Student: The target is the SH2 domain of tyrosine-protein kinase isoform SRK1 from Spongilla lacustris: WFLGKIKRVEAEKMLNQSFNQVGSFLIRDSETTPGDFSLSVKDQDRVRHYRVRRLEDGSLFVTRRSTFQILHELVDHYKIETDGLCCKLLYPC

The starting antibody Fv has heavy (HC) and light (LC) chains, each numbered sequentially: VH: QVQLVESGPGRVKPSQTLSLTCTVSGDSISSGNYYLNWIRQPAGKELEWIGRIATSGSTKYNPSLKSRVTISVDRSKNEFSLTLNSVTAADTAVYFCGREDFDTGESYWGQGTLVTVSS VL: AIQMTQSPSTLSASVGDRVTITCRASQDVHIFVAWYQQKPGKAPKLLIYDADKLQSGVPTRFSGSGSGTEFTLTISSLQPDDFASYYCQQTHGDDTFGRGTKVEIK

Backbone model:
């Protein structure tokens, strides 16, 4: 699911392919902030994008409700909990 | 500029249901990654968080109110609402609606509406 | 629930004073604390989010600091418009507010 340095438009094109369904997702490098990421998720009507930010101790978060040491923990959490995301992370792109 | 305006009855009788609507203008409630919050403040008392609904429809409520509260969203009207069942005088407060952008951390609040619970 | 203990409850100050207000969280909330200003009969206005980030349109005399369980709001030079109540809020758990600090003219 980690695709590195792909742009938002490319992520949208990949996730909008007909074999991708609601809950298809990927993580990519942030276009604007080195060390941060973007989470792109196929929703019913569009691809949605969320910022994955870092705390000073290197921990990651999307919502302020949960922090993670590594991206795998973040992905595993949002497979089970949405906590305001459009849907669960079901299908790695 | 985004604006939020609370509307609903100013007075509700005990044991009845309080219903409020927050109308959002200047931006879509679906355009960003938002929590749509309700808070209240009894006269001279502290702020109390009631709950939130995310743009996805997922909800979270204050545990002390959870059995009585429902928050819903109407994307077509750009509105979200609060329902609080079985009200008592303790529910008399100013009620505020708010939009929190959970990507940036920025928030905007309505002016508030006073709801009085009395016979 | 995460409790926020705010101090002092009331603070008297003069225009030009440096004012500090503190909040302590009952458990680790990382940097996820916001500060609000509220004037009588008005909505709370967000000043600071994520402990130290200034909301758009808020004067730079307001600043925040802290992480973990201790947080501070500072007004570097108090202005007449700053006499109000101030609330901290943790946003890590189910949101909770401090009891507030009323800043009054001396």
């Amino acid at each position: 699911w980690f695709l590195g340095k792909i742009k938002r438009v490319e992520a949208e094109k990949m996730l909008n392919q007909s074999f991708n369904q609601v809950g298809s997702f990927l993580i990519r490098d942030s276009e604007t902030t080195p060390g941060d990421f973007s989470l792109s998720v196929k929703d019913q009507d569009r691809v949605r994008h969320y910022r994955v930010r870092r705390l000073e101790d290197g921990s990651l978060f999307v919502t302020r409700r949960s922090t993670f040491q590594i991206l795998h923990e973040l992905v595993d959490h949002y497979k089970i909990e949405t906590d305001g995301l459009c849907c669960k992370l079901l299908y790695p792109c | 500029q985004v604006q939020l305006v609370e509307s609903g009855p100013g007075r509700v009788k005990p044991s009845q249901t309080l219903s409020l609507t927050c109308t959002v203008s200047g931006d879509s409630i679906s355009s960003g990654n938002y929590y749509l919050n309700w808070i209240r403040q009894p006269a001279g008392k502290e702020l109390e968080w009631i709950g939130r609904i995310a743009t996805s429809g997922s909800t979270k409520y204050n545990p002390s109110l959870k059995s009585r509260v429902t928050i819903s969203v109407d994307r077509s009207k750009n509105e979200f609402s609060l329902t609080l069942n079985s009200v008592t005088a303790a529910d008399t407060a100013v009620y505020f609606c708010g939009r929190e952008d959970f990507d940036t951390g920025e928030s905007y609040w309505g002016q508030g509406t006073l709801v009085t619970v009395s016979s | 629930a995460i409790q926020m203990t705010q101090s002092p409850s009331t603070l008297s100050a003069s225009v030009g004073d440096r004012v500090t207000i503190t909040c302590r969280a009952s458990q680790d909330v990382h940097i996820f604390v916001a500060w609000y200003q509220q004037k009588p009969g008005k909505a709370p206005k967000l000043l600071i989010y994520d402990a130290d980030k200034l909301q758009s349109g808020v004067p730079t005399r307001f600043s925040g600091s802290g992480s973990g369980t201790e947080f501070t709001l500072t007004i570097s030079s108090l202005q007449p418009d700053d006499f109000a109540s101030y609330y901290c809020q943790q946003t890590h758990g189910d949101d909770t507010f401090g009891r507030g600090t009323k800043v009054e003219i001396k």

All structures and binding outcomes here are computed predictions, not measurements. What happens with HC F102L?

Tutor: It ranks better and becomes the best design so far. In the third HC binding loop, Phe102 rests against target Tyr50, Thr63 and Gly84. Leucine trades Tyr50 for Val62, keeping the other two and its backbone hydrogen bond to target Arg64. Nearby, HC Tyr35 rearranges its hydrogen bonds around target Asp83 and Gly84. The smaller hydrophobic side chain probably fits this patch more comfortably.

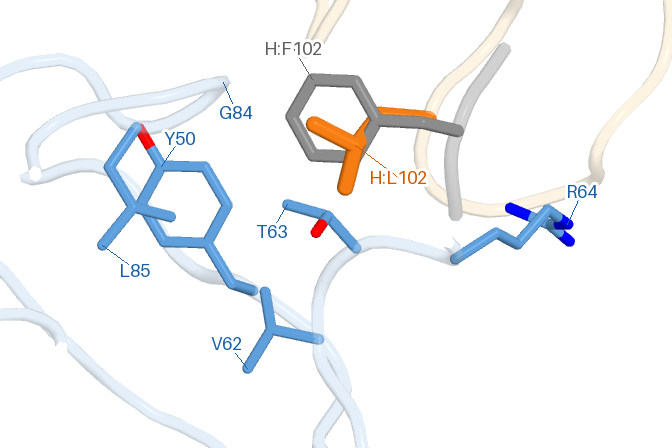
HC F102L, with the old side chain in gray, the new one in orange and target residues including Tyr50, Val62 and Thr63 in blue. Only one of the repeated predictions is pictured each time, with dashes for its possible hydrogen bonds; the text counts only contacts that most of the models share.

Student: What about adding HC S56G and LC T91V?

Tutor: The pair comes out ahead in the prediction, and both carry forward. HC Gly56 gives up serine's hydrogen bond to the target Leu85 backbone and most of its contact with Cys86. LC Val91 keeps a backbone hydrogen bond to target Arg65 and adds packing against Arg64. Swapping a hydroxyl for a methyl may suit arginine's hydrocarbon stem, though neither substitution is tested alone.

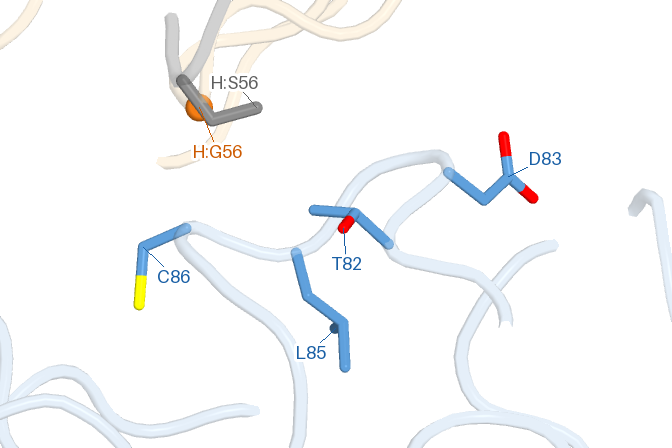
HC S56G beside target Thr82, Asp83, Leu85 and Cys86.

Student: How does a candidate with HC G56L and T104N plus LC D50Y and V91E fare?

Tutor: It ranks far lower, so it is dropped. No reliable bound arrangement emerges, leaving only the old contacts to reason from. Tyrosine cannot reproduce the salt bridge from LC Asp50 to target Arg64, and glutamate puts a charge where LC Val91 packs against that same arginine. Any of the four could contribute.

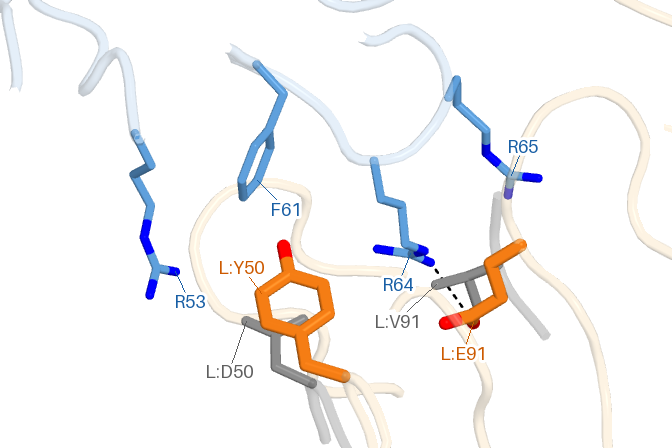
LC V91E and D50Y near target Arg53, Phe61, Arg64 and Arg65.

Student: And HC N33D and T104S with LC F32W and Q55F?

Tutor: This set is predicted to improve binding, and all four join the best design so far. In the first HC loop, Asp33 turns asparagine's hydrogen bond to target Arg48 into a salt bridge, and hydrogen-bonds to target Tyr50 instead of the His49 backbone. LC Trp32 lays a larger ring on the same target patch of Leu55, Phe61, Arg64 and Thr67. HC Ser104 retains the backbone bond to target Arg64, while LC position 55 has no stable contact either way. HC Asp103 also gains a salt bridge to target Arg53. Better charge pairing is a plausible reason, but the credit belongs to the group.

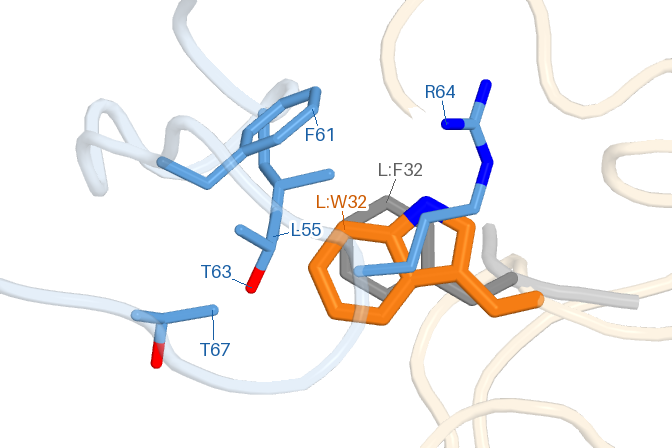
LC F32W against target Leu55, Phe61, Arg64 and Thr67.

Student: What do HC S31Y and D103Y do?

Tutor: They come out far behind the best design so far in the prediction. HC Asp103 pairs with target Arg51 and Arg53; tyrosine keeps the backbone bonds and leans on Arg51, but offers no negative charge. HC Tyr31 loses serine's backbone bond to target Arg46, and the bridge from HC Asp33 to target Arg48 also disappears. Leaving these arginines unpaired is probably costly.

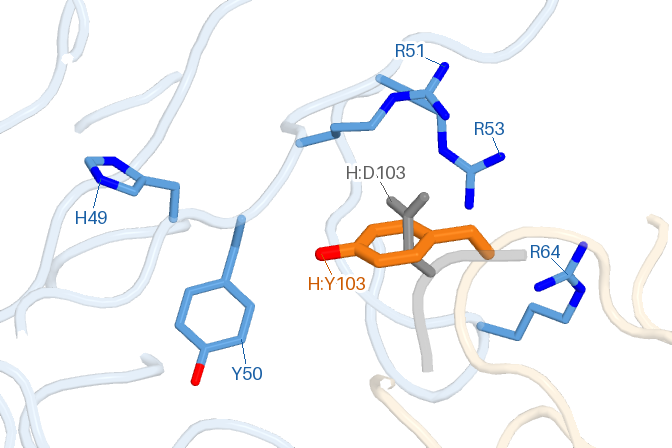
HC D103Y beside target Arg51, Arg53 and Arg64.

Student: What about LC D50N alone?

Tutor: It is predicted to impair binding greatly. Asparagine is about the size of aspartate but neutral, and the salt bridge from this second LC loop to target Arg64 dwindles to a glancing contact. The first HC loop also loses bonds to target Arg46 and Arg48. The charge itself seems to matter.

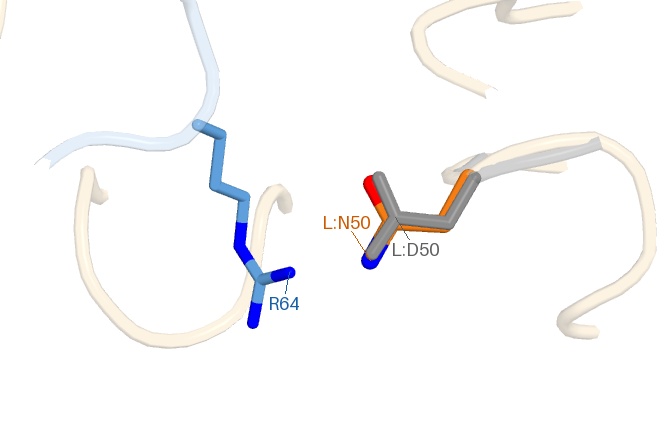
LC D50N near target Arg64, with the earlier binder overlaid on the new pose.

Student: Suppose HC D33N and L102F and LC W32F and V91T restore those starting residues.

Tutor: That candidate ranks worse. HC Asn33 lacks the salt bridge to target Arg48, and LC Thr91 no longer packs against target Arg64. HC Phe102 regains target Tyr50, while LC Phe32 touches the same residues as tryptophan. This supports keeping the newer residues as a set, without separating their contributions.

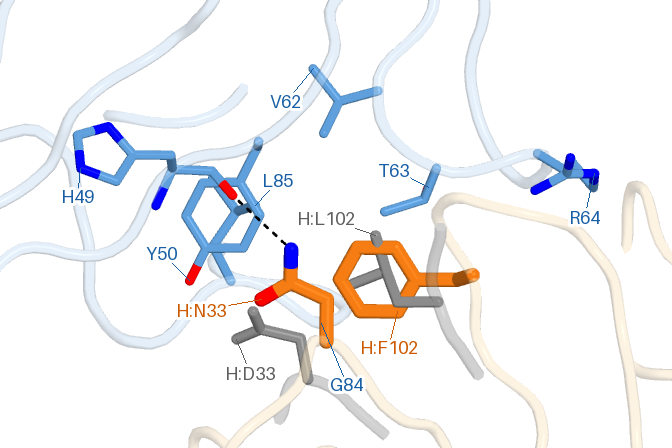
HC L102F and D33N among target His49, Tyr50, Thr63 and Gly84.

Student: How about HC Y35R with R52Y?

Tutor: They rank far worse, with no dependable pose. In the best design so far, HC Tyr35 lies against target Arg65, Asp83 and Gly84, and HC Arg52 forms a salt bridge with that Asp83. Exchanging ring and charge preserves the composition, but probably misplaces both.

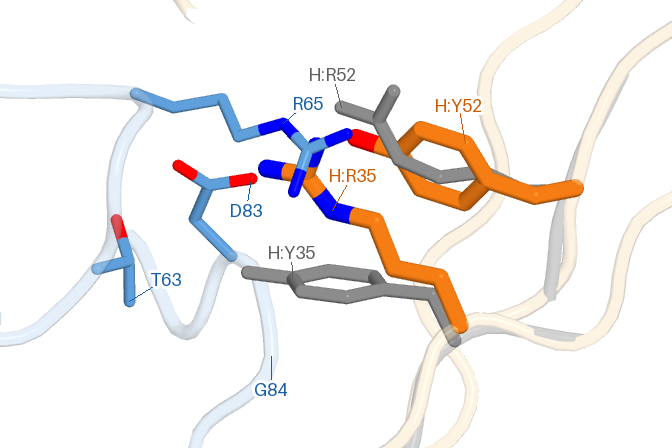
HC Y35R and R52Y overlaid on the earlier design's pose, near target Arg65, Asp83 and Gly84.

Student: What comes of HC A54D and L102F with LC I31V and W32Y?

Tutor: The prediction puts this candidate far behind. HC Asp54 gains hydrogen bonds to target Thr82, Asp83 and Gly84, a stretch alanine hardly reaches, and HC Phe102 touches more of the target than leucine. However, LC Val31 loses target Leu55, and LC Tyr32 retains only Arg64 from tryptophan's target patch. The added contacts apparently cannot offset the uncovered hydrophobic surface, the return of phenylalanine, or both.

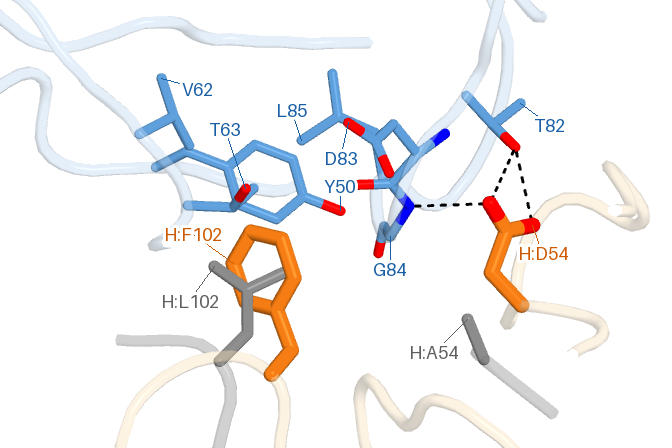
HC L102F and A54D near target Tyr50, Thr82, Asp83 and Gly84.

Student: And HC L102F by itself?

Tutor: It ranks far lower. The ring adds target Tyr50 and Val62 to leucine's contacts, but HC Asp33 loses its salt bridge to target Arg48 and its hydrogen bond to Tyr50. The extra bulk may disturb the neighboring loop. Leucine is also favored with the original HC Asn33, so that lost bridge is unlikely to be the whole explanation.

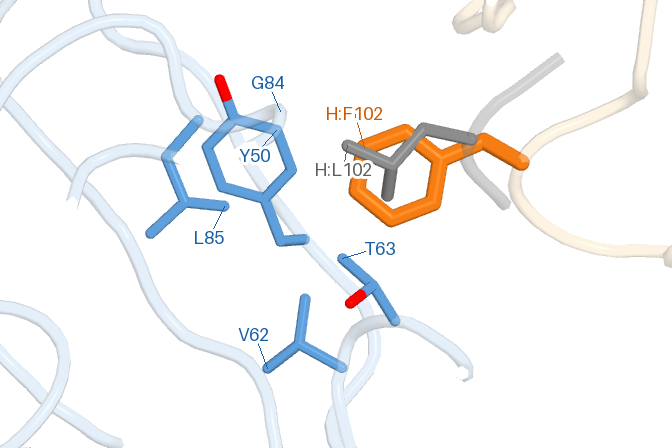
HC L102F among target Tyr50, Val62, Thr63, Gly84 and Leu85.

Student: What is the result of HC G105W with LC H30S?

Tutor: The pair is predicted to impair binding severely, and its placement on the target is uncertain. HC Gly105 only grazes target Arg64, and tryptophan may crowd that spot. Serine also removes the LC His30 ring that rests on target Leu55 and Thr67. Either could be responsible.

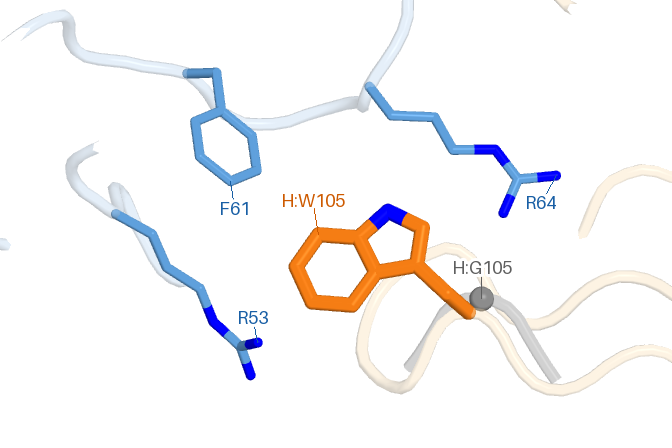
HC G105W near target Arg53, Phe61 and Arg64.

Student: How do HC D33T and LC H92E compare?

Tutor: They rank far below the best design so far. HC Thr33 contacts target Gly84 in place of aspartate's partners, Arg48 and Tyr50. LC Glu92 loses histidine's hydrogen bond to the target Arg64 backbone and only brushes Arg65 and Thr67. An acid near an arginine does not guarantee a salt bridge; the geometry must allow one.

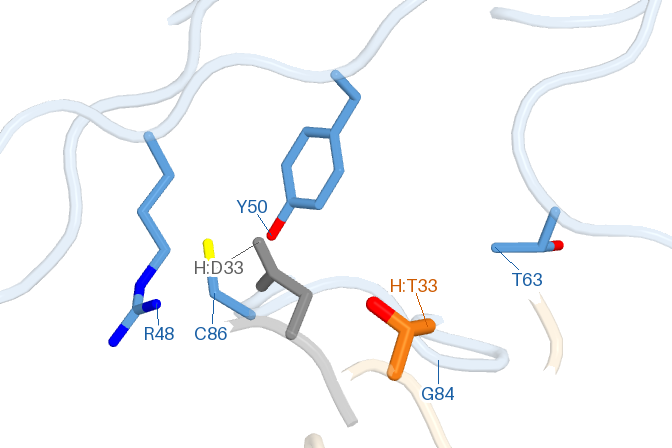
HC D33T with target Arg48, Tyr50 and Gly84.

Student: What about HC G32S, D103E and S104A together with LC D50N?

Tutor: This candidate comes out far behind in the prediction, without a trustworthy pose. LC D50N already ranks far worse alone, so the others cannot be judged. Glutamate keeps the charge HC Asp103 presents to target Arg51 and Arg53, but whether its longer reach fits remains open.

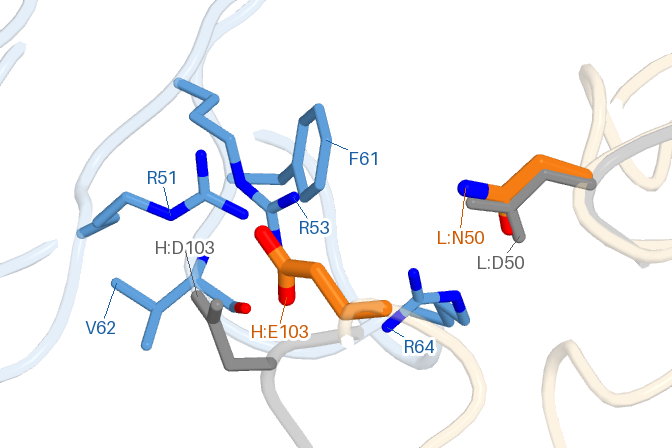
HC D103E and LC D50N overlaid on the earlier design's pose, near target Arg51, Arg53 and Arg64.

Student: What does HC G105W do on its own?

Tutor: It ranks far worse. Tryptophan packs against target Arg64, which glycine scarcely meets, but the backbone hydrogen bonds from HC Asp103 to target Arg53 and from HC Ser104 to target Arg64 disappear. Glycine's small size or flexibility probably lets this loop hold its backbone against the target.

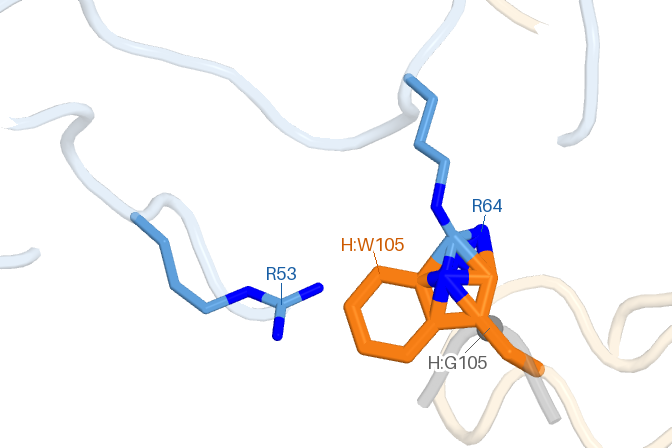
HC G105W beside target Arg53 and Arg64.

Student: And HC S31T, D33I and S104G with LC G93T?

Tutor: Together they are predicted to impair binding sharply. HC Ile33 packs against target Tyr50 and Gly84 but cannot form aspartate's salt bridge. HC Thr31 and Gly104 lose the backbone bonds to target Arg46 and Arg64, respectively, and LC Thr93 loses glycine's faint contact with target Arg65. Packing seems a poor replacement for these polar links, though no single cause is isolated.

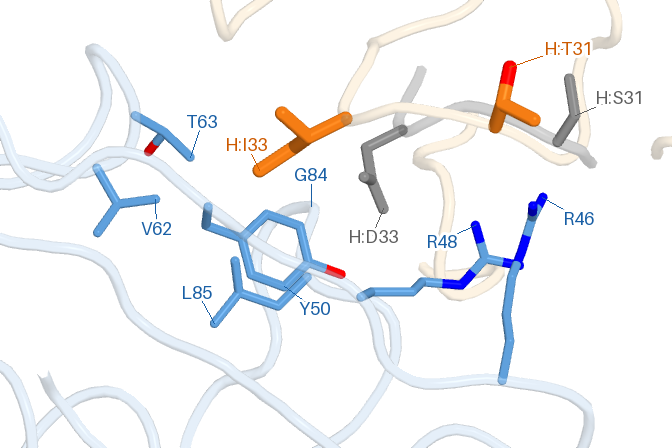
HC D33I and S31T near target Arg46, Arg48, Tyr50 and Gly84.

Student: Where does HC S31Q with LC H30V land?

Tutor: It ranks far lower. HC Gln31 keeps the backbone bond to target Arg46 and adds one through its side chain. LC Val30, however, loses histidine's contact with target Thr67 and hardly reaches Leu55, while LC Val91 stops packing against target Arg64. The lost packing may outweigh the new hydrogen bond.

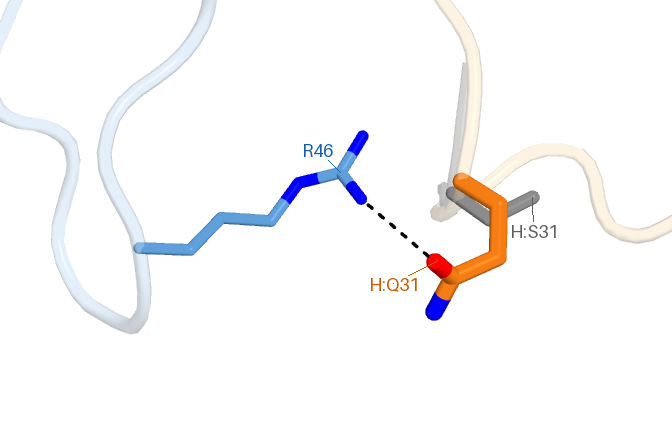
HC S31Q beside target Arg46.

Student: What happens with HC Y35I, R52Y and G105F plus LC I31V?

Tutor: They fall far behind in the prediction. HC Ile35 loses most of tyrosine's contact, and HC Tyr52 offers target Asp83 a hydrogen bond instead of a salt bridge. HC Phe105 packs against target Arg64 while HC Ser104 loses its backbone bond there, echoing the tryptophan result. The shorter LC Val31 only skims target Leu55. Each is a plausible cost.

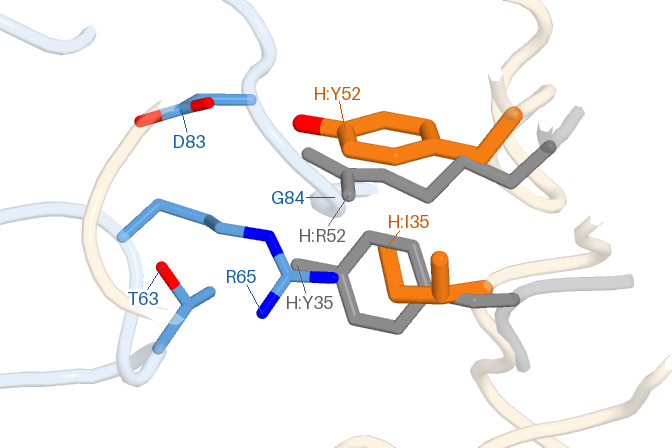
HC Y35I and R52Y near target Thr63, Arg65, Asp83 and Gly84.

Student: How does LC D50S fare?

Tutor: It ranks far worse. Like asparagine, serine gives up the salt bridge and scarcely reaches target Arg64, and the first HC loop again loses bonds to target Arg46 and Arg48. The local contacts do not explain that distant effect, but both neutral replacements suggest that polarity cannot stand in for charge here.

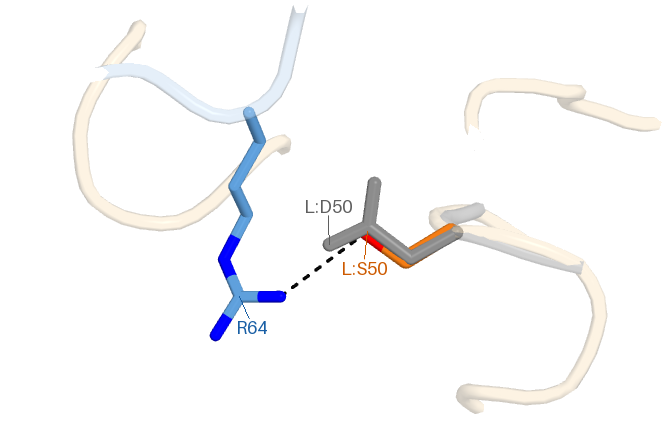
LC D50S near target Arg64, with the earlier binder overlaid on the new pose.

Student: Which design is best overall?

Tutor: The fourth candidate, carrying HC N33D, S56G, F102L and T104S with LC F32W, Q55F and T91V. It ranks far better than the start, and its interface is predicted with confidence.

Its sequence is: VH: QVQLVESGPGRVKPSQTLSLTCTVSGDSISSGDYYLNWIRQPAGKELEWIGRIATGGSTKYNPSLKSRVTISVDRSKNEFSLTLNSVTAADTAVYFCGREDLDSGESYWGQGTLVTVSS VL: AIQMTQSPSTLSASVGDRVTITCRASQDVHIWVAWYQQKPGKAPKLLIYDADKLFSGVPTRFSGSGSGTEFTLTISSLQPDDFASYYCQQVHGDDTFGRGTKVEIK

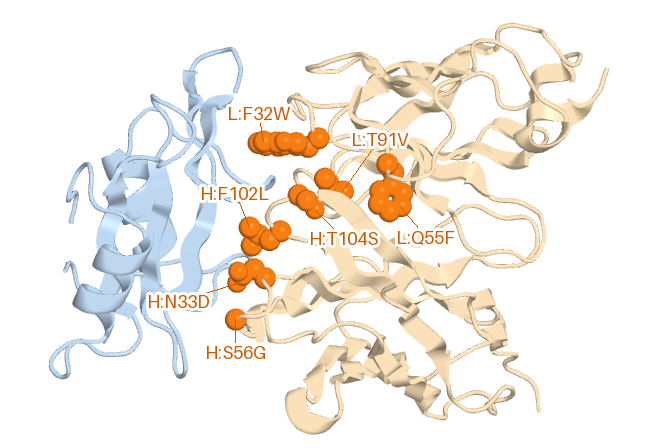
The whole final complex, with the target in pale blue, the binder in pale orange and side chains that differ from the start as orange spheres.

Student: What does this target want from a binder?

Tutor: The predictions favor well-placed acids facing its arginines: HC Asp33 for target Arg48, HC Asp103 for target Arg51 and Arg53, LC Asp50 for target Arg64, and HC Glu100 and LC Asp95 for target Arg65. The evidence is cleanest for LC Asp50, which is substituted alone. Target Asp83 takes the opposite charge from HC Arg52, with the HC Tyr35 ring alongside.

They also favor leucine at HC 102, against target Thr63 and Gly84, and ring or hydrophobic side chains at LC His30, Ile31 and Trp32 over the patch around target Leu55. LC Val91 and His92 hold target Arg64 and Arg65, while the backbone of HC 102 to 104 hydrogen-bonds to that Arg64.

They disfavor neutralizing the paired acids, phenylalanine at HC 102 and bulk at HC Gly105. Trimming the first LC loop's side chains also looks unfavorable, though that evidence comes only from combined substitutions. Candidates that add contacts while breaking the established salt bridges and backbone bonds repeatedly rank lower.